Student: A tyrosine sits in a loop at the very start of our target, the bacterial UPF0301 protein CL436_04265, at one edge of the binding site.

The target sequence is MKYSIKSLLLVAAPELADPNFFRAVLLMVEHNDDGALGLVLNRPMDISAADAVPEWADLLEPPGLVHSGGPVSEGTIVGLGSAPEGGHPCVTPLLGLLGLLDLHSDPGDAPGVTAVRLFAGYSGWSAGQLEVELAVGSWFVLEAQTSDVTTADPEGLWSTVLARQGGLLGQMATYPDDPSLN

The starting design, a 71-residue minibinder, is MKSIEEFLEKIEEFEEEFKEVFGGDDEDFEALLRNFIINYEVVAQIMDPEEAMKAVYNNLTKYIEYLAYNR

Co-folded model of the target and the binder:
Amino acid sequence: MKYSIKSLLLVAAPELADPNFFRAVLLMVEHNDDGALGLVLNRPMDISAADAVPEWADLLEPPGLVHSGGPVSEGTIVGLGSAPEGGHPCVTPLLGLLGLLDLHSDPGDAPGVTAVRLFAGYSGWSAGQLEVELAVGSWFVLEAQTSDVTTADPEGLWSTVLARQGGLLGQMATYPDDPSLN
Amino acid sequence: MKSIEEFLEKIEEFEEEFKEVFGGDDEDFEALLRNFIINYEVVAQIMDPEEAMKAVYNNLTKYIEYLAYNR
């Protein structure tokens, strides 16, 4: 695959009404000829991440909630974390120093890892499926920032990511949740 | 025959027409066009480049019309 959206954001277009992805902001973890995998960033659950993975509790990004990463394999926990300068084997790079955290690692052997966030489940696309969804206008593809992953305001993230684009695309941030009411 | 260069020319032409009717400057379009160029490049990997260009261009024009109305 020559053009991949790995490490970019997949941002739901305003008209996307699927309850799994309404106003969703995803970090794309993988995109290749076999399909794609992403993590929804802006859907915290009422589940303490410290209870789920106590050994990583001191490194959790506040407020320490598990996020729903998507509807696939909801019983599986995926971790993201920031490696120290120069990297660390327990963090597979994705966006700068941020990457996939090996939660089976001992945190004591990973000095300098920070900003840990946990995701229950993930979002998946079969081969060619994401490209078809882009062709019909379901998603915007935008540059990611590490602060999107560590967001303290998940409810505002969709609007924040769009607004920072500026110009006409930035104006999409004010698109009404139910256009039929206007 | 269609190419990324042809797509960019159509996008530039659309932008100029939009500015003549609704106003605005190049900065108003920059992020939107960059997003649709990425969409074209990805979509054209799985479908005919001419069909990919048509699909992505149609999506662009829908959003531009909405945005022009709400400026």

How does the binder approach that tyrosine?

Tutor: Its second helix runs past the target's Tyr3, Leu134 and Val141, while its third covers the target's Phe140 and Met172. All structures and binding effects here are computed, with nothing measured. Each variant is compared with the incumbent, the best design so far.

Student: Take the binder mutations I46F, A55T and Y66S. The old residues touch the target's Glu131, Ala135, and Met172 plus Tyr175, respectively.

Tutor: Predicted affinity is much lower, and the model finds no reliable pose. Crowding from the two larger residues or loss of the tyrosine ring could be responsible.

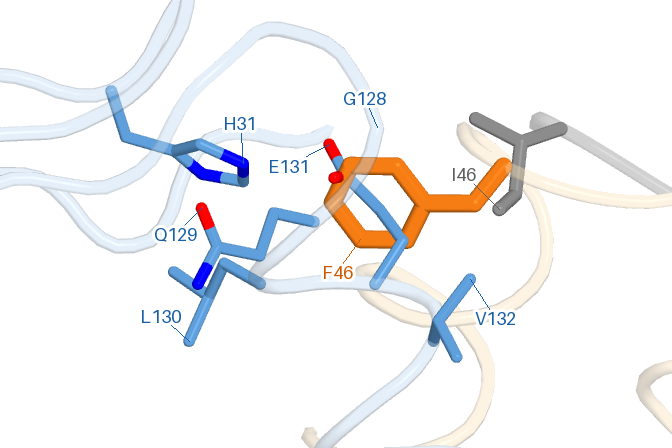
I46F overlaid on the earlier pose near target Glu131 and Val132, with the old side chain gray, the new orange and target residues blue. Here and below, any dashes link polar atoms that lie close in one sampled model; some don't hold up in repeat predictions, and the text doesn't count them.

Student: What about Y63F, Y66E and R71E? Binder Tyr63 hydrogen-bonds to the target's Gly137 backbone and touches Phe140 and Met172. Tyr66 lies against Met172 and Tyr175, and Arg71 grazes Gln171.

Tutor: The modelled interaction gets weaker. Phe63 keeps hydrophobic contacts but cannot make that bond, Glu66 approaches the target's Glu15, and Glu71 has no lasting partner. Repulsion between Glu66 and Glu15 may contribute.

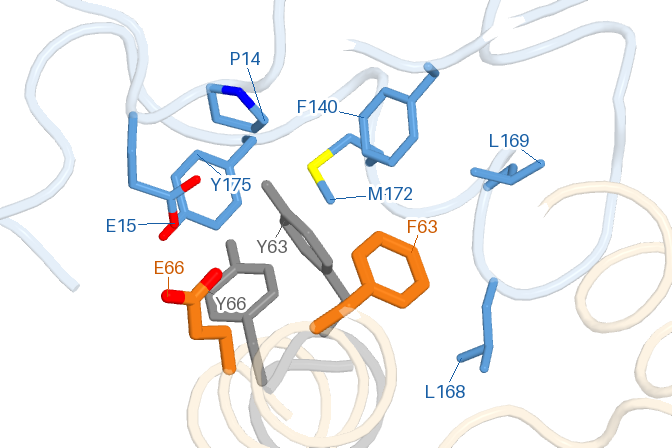
Y63F and Y66E near target Glu15, Phe140, Met172 and Tyr175.

Student: And V42I, L67V and R71H? Binder Val42 touches target Tyr3 and Leu134, Leu67 meets Leu168, Gln171 and Met172, and Arg71 skims Gln171.

Tutor: Predicted affinity is lower. Ile42 reaches additional target residues, including Ile5 and His31, and His71 meets Thr174, but Val67 loses Leu168. That lost hydrophobic contact may outweigh the gains.

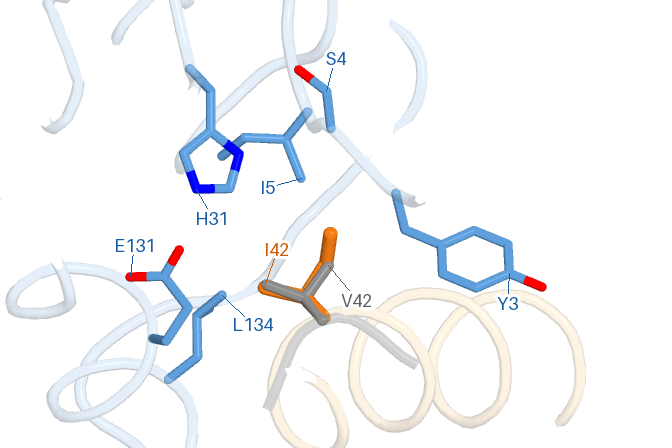
V42I among target Tyr3, Ile5, His31 and Leu134.

Student: Consider E27M, N59F and I64Y. Binder Glu27 has no regular partner, Asn59 hydrogen-bonds to the target's Ala135 backbone, and Ile64 brushes Leu168.

Tutor: The modelled interaction gets much weaker. Phe59 rests against target Gly137, Trp139 and Phe140, while Met27 and Tyr64 make no stable contact. Losing the asparagine's bond could leave a backbone polar group unsatisfied.

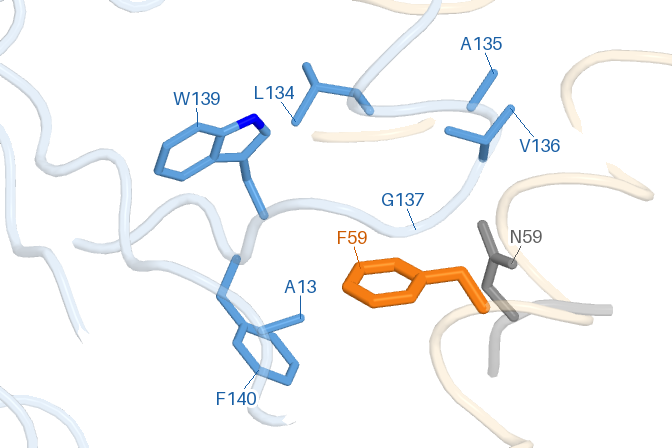
N59F beside target Ala135, Gly137, Trp139 and Phe140.

Student: How about Q45N? Binder Gln45 hydrogen-bonds to the backbone of target Lys2 and Tyr3 and leans on Tyr3.

Tutor: Predicted affinity is essentially unchanged. Asn45 keeps both bonds and adds one to target Glu131, but gives up packing against Tyr3. These may cancel, and the mutation is not kept.

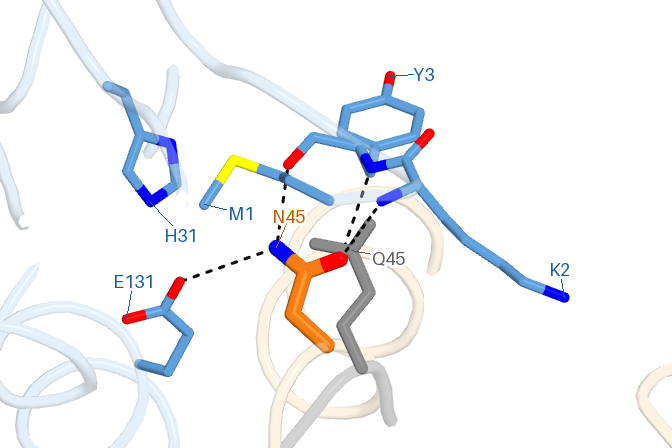
Q45N near target Lys2, Tyr3 and Glu131.

Student: And A31P, where the binder's alanine only grazes target Gln165?

Tutor: The modelled interaction holds about level. Pro31 settles against target Gln165 and Leu169, apparently with little net benefit, so the starting design remains the incumbent.

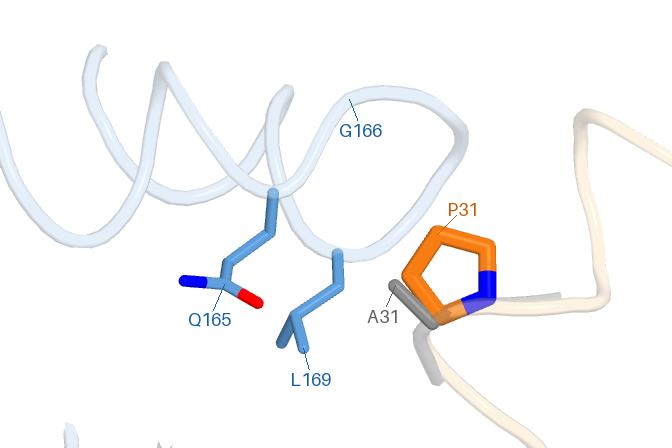
A31P beside target Gln165, Gly166 and Leu169.

Student: What of D28T, V43I and Q45F? Binder Asp28 skims target Gly167, Val43 touches Leu134 and Ala135, and Gln45 bonds to the Lys2 and Tyr3 backbone.

Tutor: Predicted affinity is far lower, with no trustworthy pose. Phenylalanine cannot replace the amide's hydrogen bonds, and isoleucine may crowd the target helix, but both explanations are guesses.

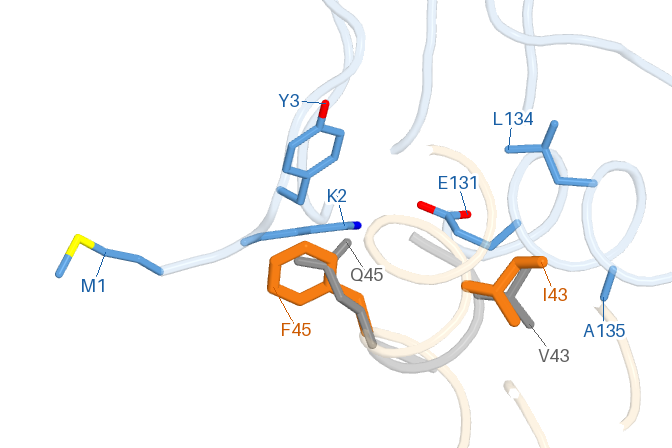
Q45F and V43I with target Lys2, Tyr3, Leu134 and Ala135.

Student: Take D28L, L32M and Y66S. Binder Asp28 brushes target Gly167, Leu32 sits against Leu168 and Leu169, and Tyr66 covers Met172 and Tyr175.

Tutor: The modelled interaction gets much weaker, and the binder's placement is uncertain. Both variants containing Y66S fare this way, which suggests the ring matters, though neither isolates it.

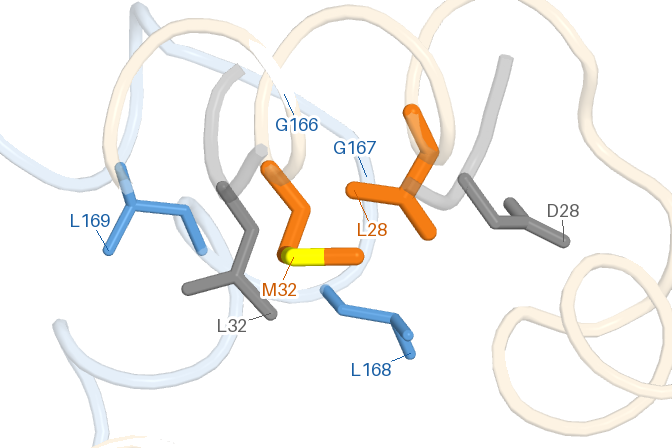
D28L and L32M overlaid on the earlier pose near target Gly167, Leu168 and Leu169.

Student: What about D28E, N39L and I46P? Binder Asp28 grazes target Gly167, Asn39 lightly touches Leu134, Trp139 and Val141, and Ile46 meets Glu131.

Tutor: Predicted affinity is much lower. Glu28 contacts Gly167, Leu39 meets Leu134 and Val141, and Pro46 still touches Glu131, so the contacts don't explain it. Proline might distort the end of the binder's helix.

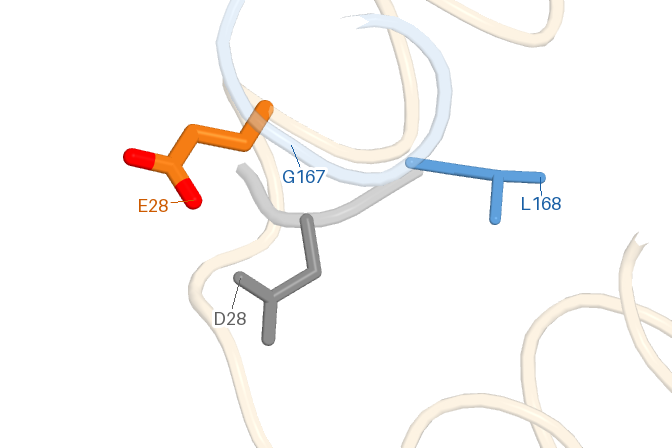
D28E beside target Gly167 and Leu168.

Student: And M47K? The binder's methionine, in a loop, just reaches target Ala135.

Tutor: The modelled interaction gets weaker. Lys47 makes the same faint contact, leaving the cause unclear. A charge may be unwelcome beside this nonpolar patch.

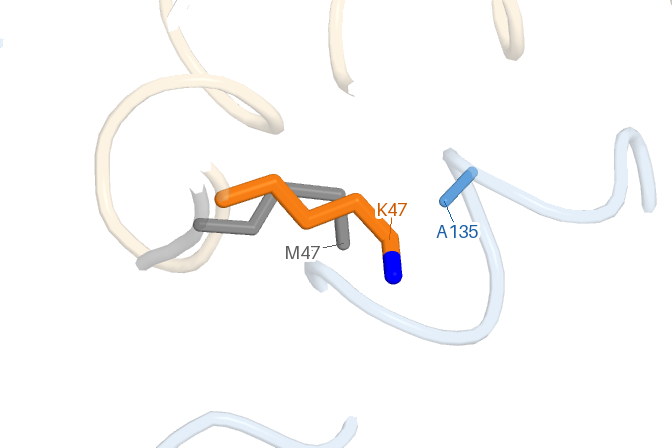
M47K next to target Ala135.

Student: Consider A31F, I46V and R71Y. Binder Ala31 skims target Gln165, Ile46 touches Glu131, and Arg71 brushes Gln171.

Tutor: Predicted affinity is lower. Phe31 spreads over target Leu142, Gln165 and Leu169, Val46 keeps Glu131, and Tyr71 meets Tyr175. The contacts offer no clear cause, but added aromatic packing evidently guarantees nothing.

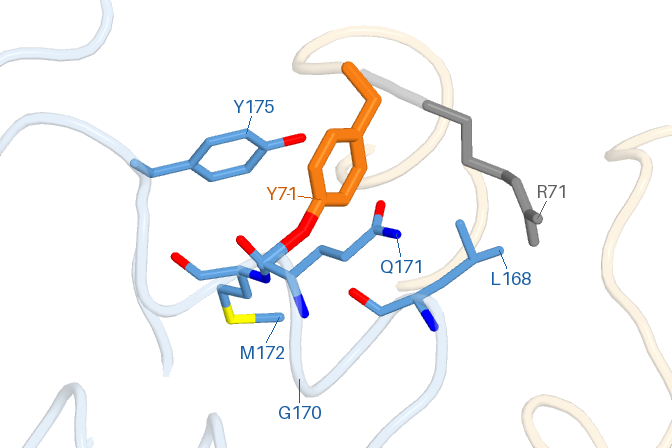
R71Y near target Gln171, Met172 and Tyr175, with the old binder overlaid on the new pose.

Student: How about S3P, E41Q and Q45N? Binder Ser3 has no regular target contact, Glu41 leans on Tyr3, and Gln45 bonds to the Lys2 and Tyr3 backbone.

Tutor: The modelled interaction gets stronger, and this variant becomes the incumbent. Gln41 adds a hydrogen bond to target Tyr3, Asn45 bonds to Lys2, Tyr3 and Glu131, and Pro3 stays clear of the target. Since Q45N alone changes little, the neutral amide at 41 is a plausible contributor, but the credit cannot be divided.

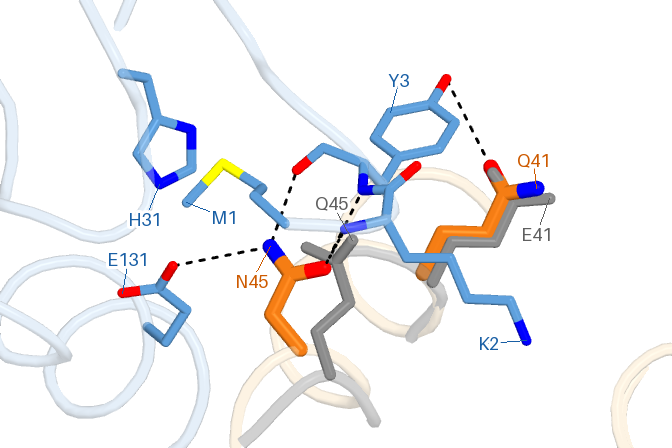
Q45N and E41Q around target Lys2, Tyr3 and Glu131.

Student: From there, what does N35A do? Binder Asn35 hydrogen-bonds to the target's Val141 backbone and touches Phe140 and Leu169.

Tutor: Predicted affinity is higher, so the mutation joins the incumbent. Ala35 only grazes target Leu142 and Leu169. However, binder Asn39 takes over the Val141 bond, and Asp28 now bonds to the Leu168 backbone through its side chain instead of its main chain. The smaller, helix-favoring residue probably lets its neighbors seat better.

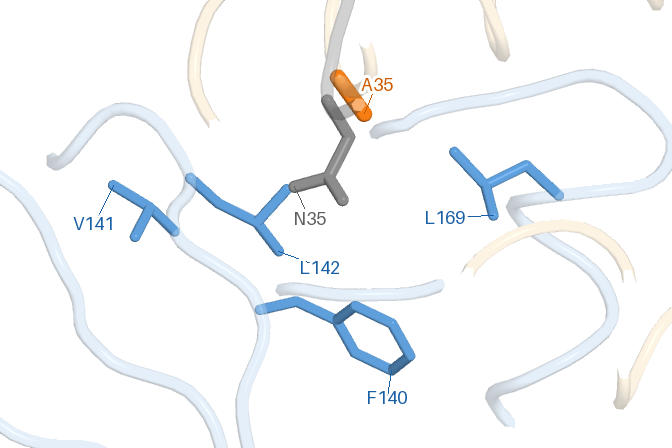
N35A facing target Phe140, Val141, Leu142 and Leu169.

Student: And F18Y, F22L and Y63F? Both binder phenylalanines brush target Leu168, while Tyr63 now touches Ala13, Pro14, Glu15, Phe140, Met172 and Tyr175.

Tutor: The modelled interaction gets far weaker. Tyr18 drifts out of contact, Leu22 meets Leu168, and Phe63 retains only Phe140 and Met172. The backbone bonds made by binder Asp28 and Asn39 vanish too. Both variants with Y63F lose ground, hinting that the hydroxyl helps position the ring.

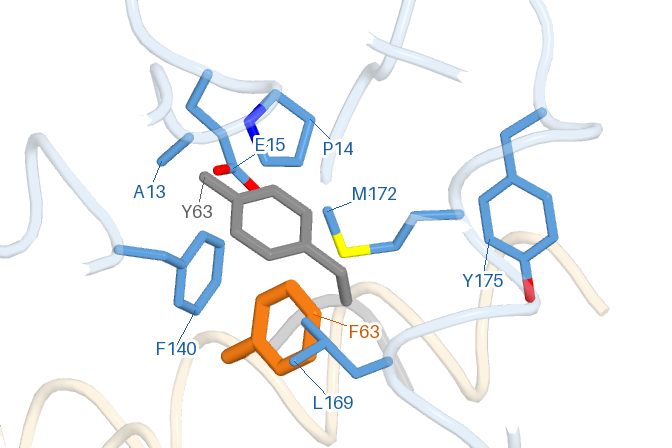
Y63F amid target Ala13, Pro14, Glu15, Phe140 and Met172.

Student: What of G24Y, A31S and I64F? Binder Gly24 skims target Leu168, Ala31 grazes Gln165 through Gly167 and Leu169, and Ile64 rests on Leu168 and Leu169.

Tutor: Predicted affinity is much lower. Tyr24 and Phe64 both contact Leu168, and Ser31 bonds to the Gly166 backbone, but position 64 loses Leu169 and binder Asp28 loses its bond. Two new rings may overcrowd this corner.

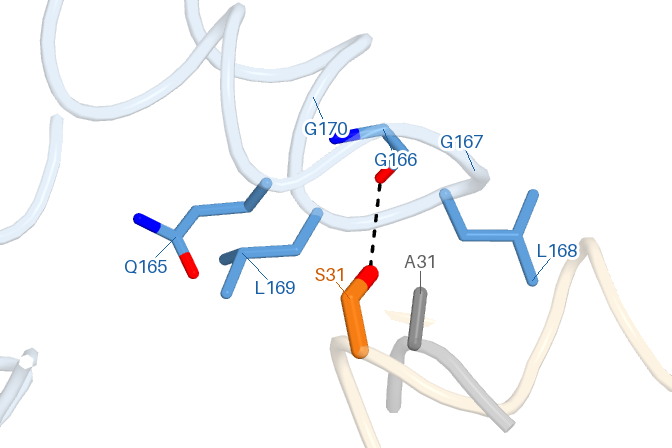
A31S beside target Gln165, Gly166 and Leu169.

Student: Take D28V, A35F and K62H. Binder Asp28 bonds to the target's Leu168 backbone, Ala35 brushes Leu142 and Leu169, and Lys62 forms a salt bridge with Glu15.

Tutor: The modelled interaction gets much weaker. Val28 merely touches Gly167, and His62 trades the salt bridge for a hydrogen bond. Phe35 presses on target Phe140, Leu142 and Leu169, while binder Leu60 and Ile64 lose Phe140 and Leu169, respectively. The ring may wedge them away, though the lost polar contacts could matter as much.

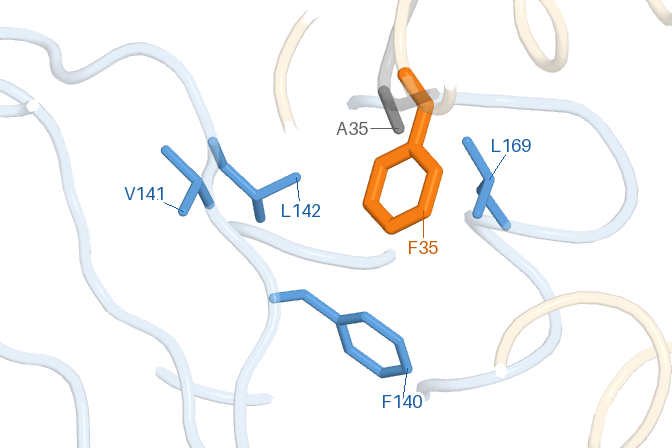
A35F against target Phe140, Val141, Leu142 and Leu169.

Student: Which design comes out best overall?

Tutor: The one carrying S3P, N35A, E41Q and Q45N. Its predicted affinity is much higher than the starting design's, and its interface is modelled with confidence.

Its sequence is MKPIEEFLEKIEEFEEEFKEVFGGDDEDFEALLRAFIINYQVVANIMDPEEAMKAVYNNLTKYIEYLAYNR

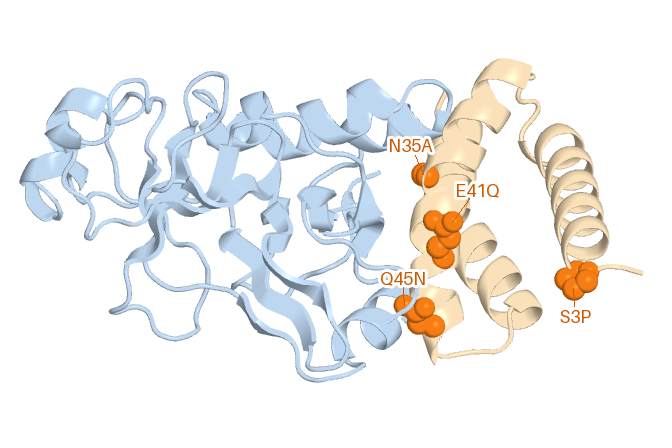
The final complex, with the target pale blue, the binder pale orange and side chains that differ from the start shown as orange spheres.

Student: So what does this target want from a binder?

Tutor: The predictions favor a hydrophobic center ringed by polar anchors. Binder Val42 and Val43 cover target Leu134, Leu60 meets Phe140, and Ile64 covers Leu168 and Leu169. Tyrosines at 63 and 66 share the target's Tyr175, with Tyr63 also reaching Phe140 and Met172.

Short polar side chains bond to exposed target backbone: Asp28 to Leu168, Asn39 to Val141, Asn45 to Tyr3, and Asn59 to Leu134 and Ala135. Binder Gln41 sits against Tyr3, and Lys62 pairs with Glu15. Small alanine is favored at 35, the one gain traced to a single mutation.

The predictions disfavor lysine at 47. Less certainly, because those mutations come in groups, they argue against an acid near target Glu15, removing either tyrosine, crowding Leu168 with rings, and swapping backbone-bonding residues for hydrophobic ones.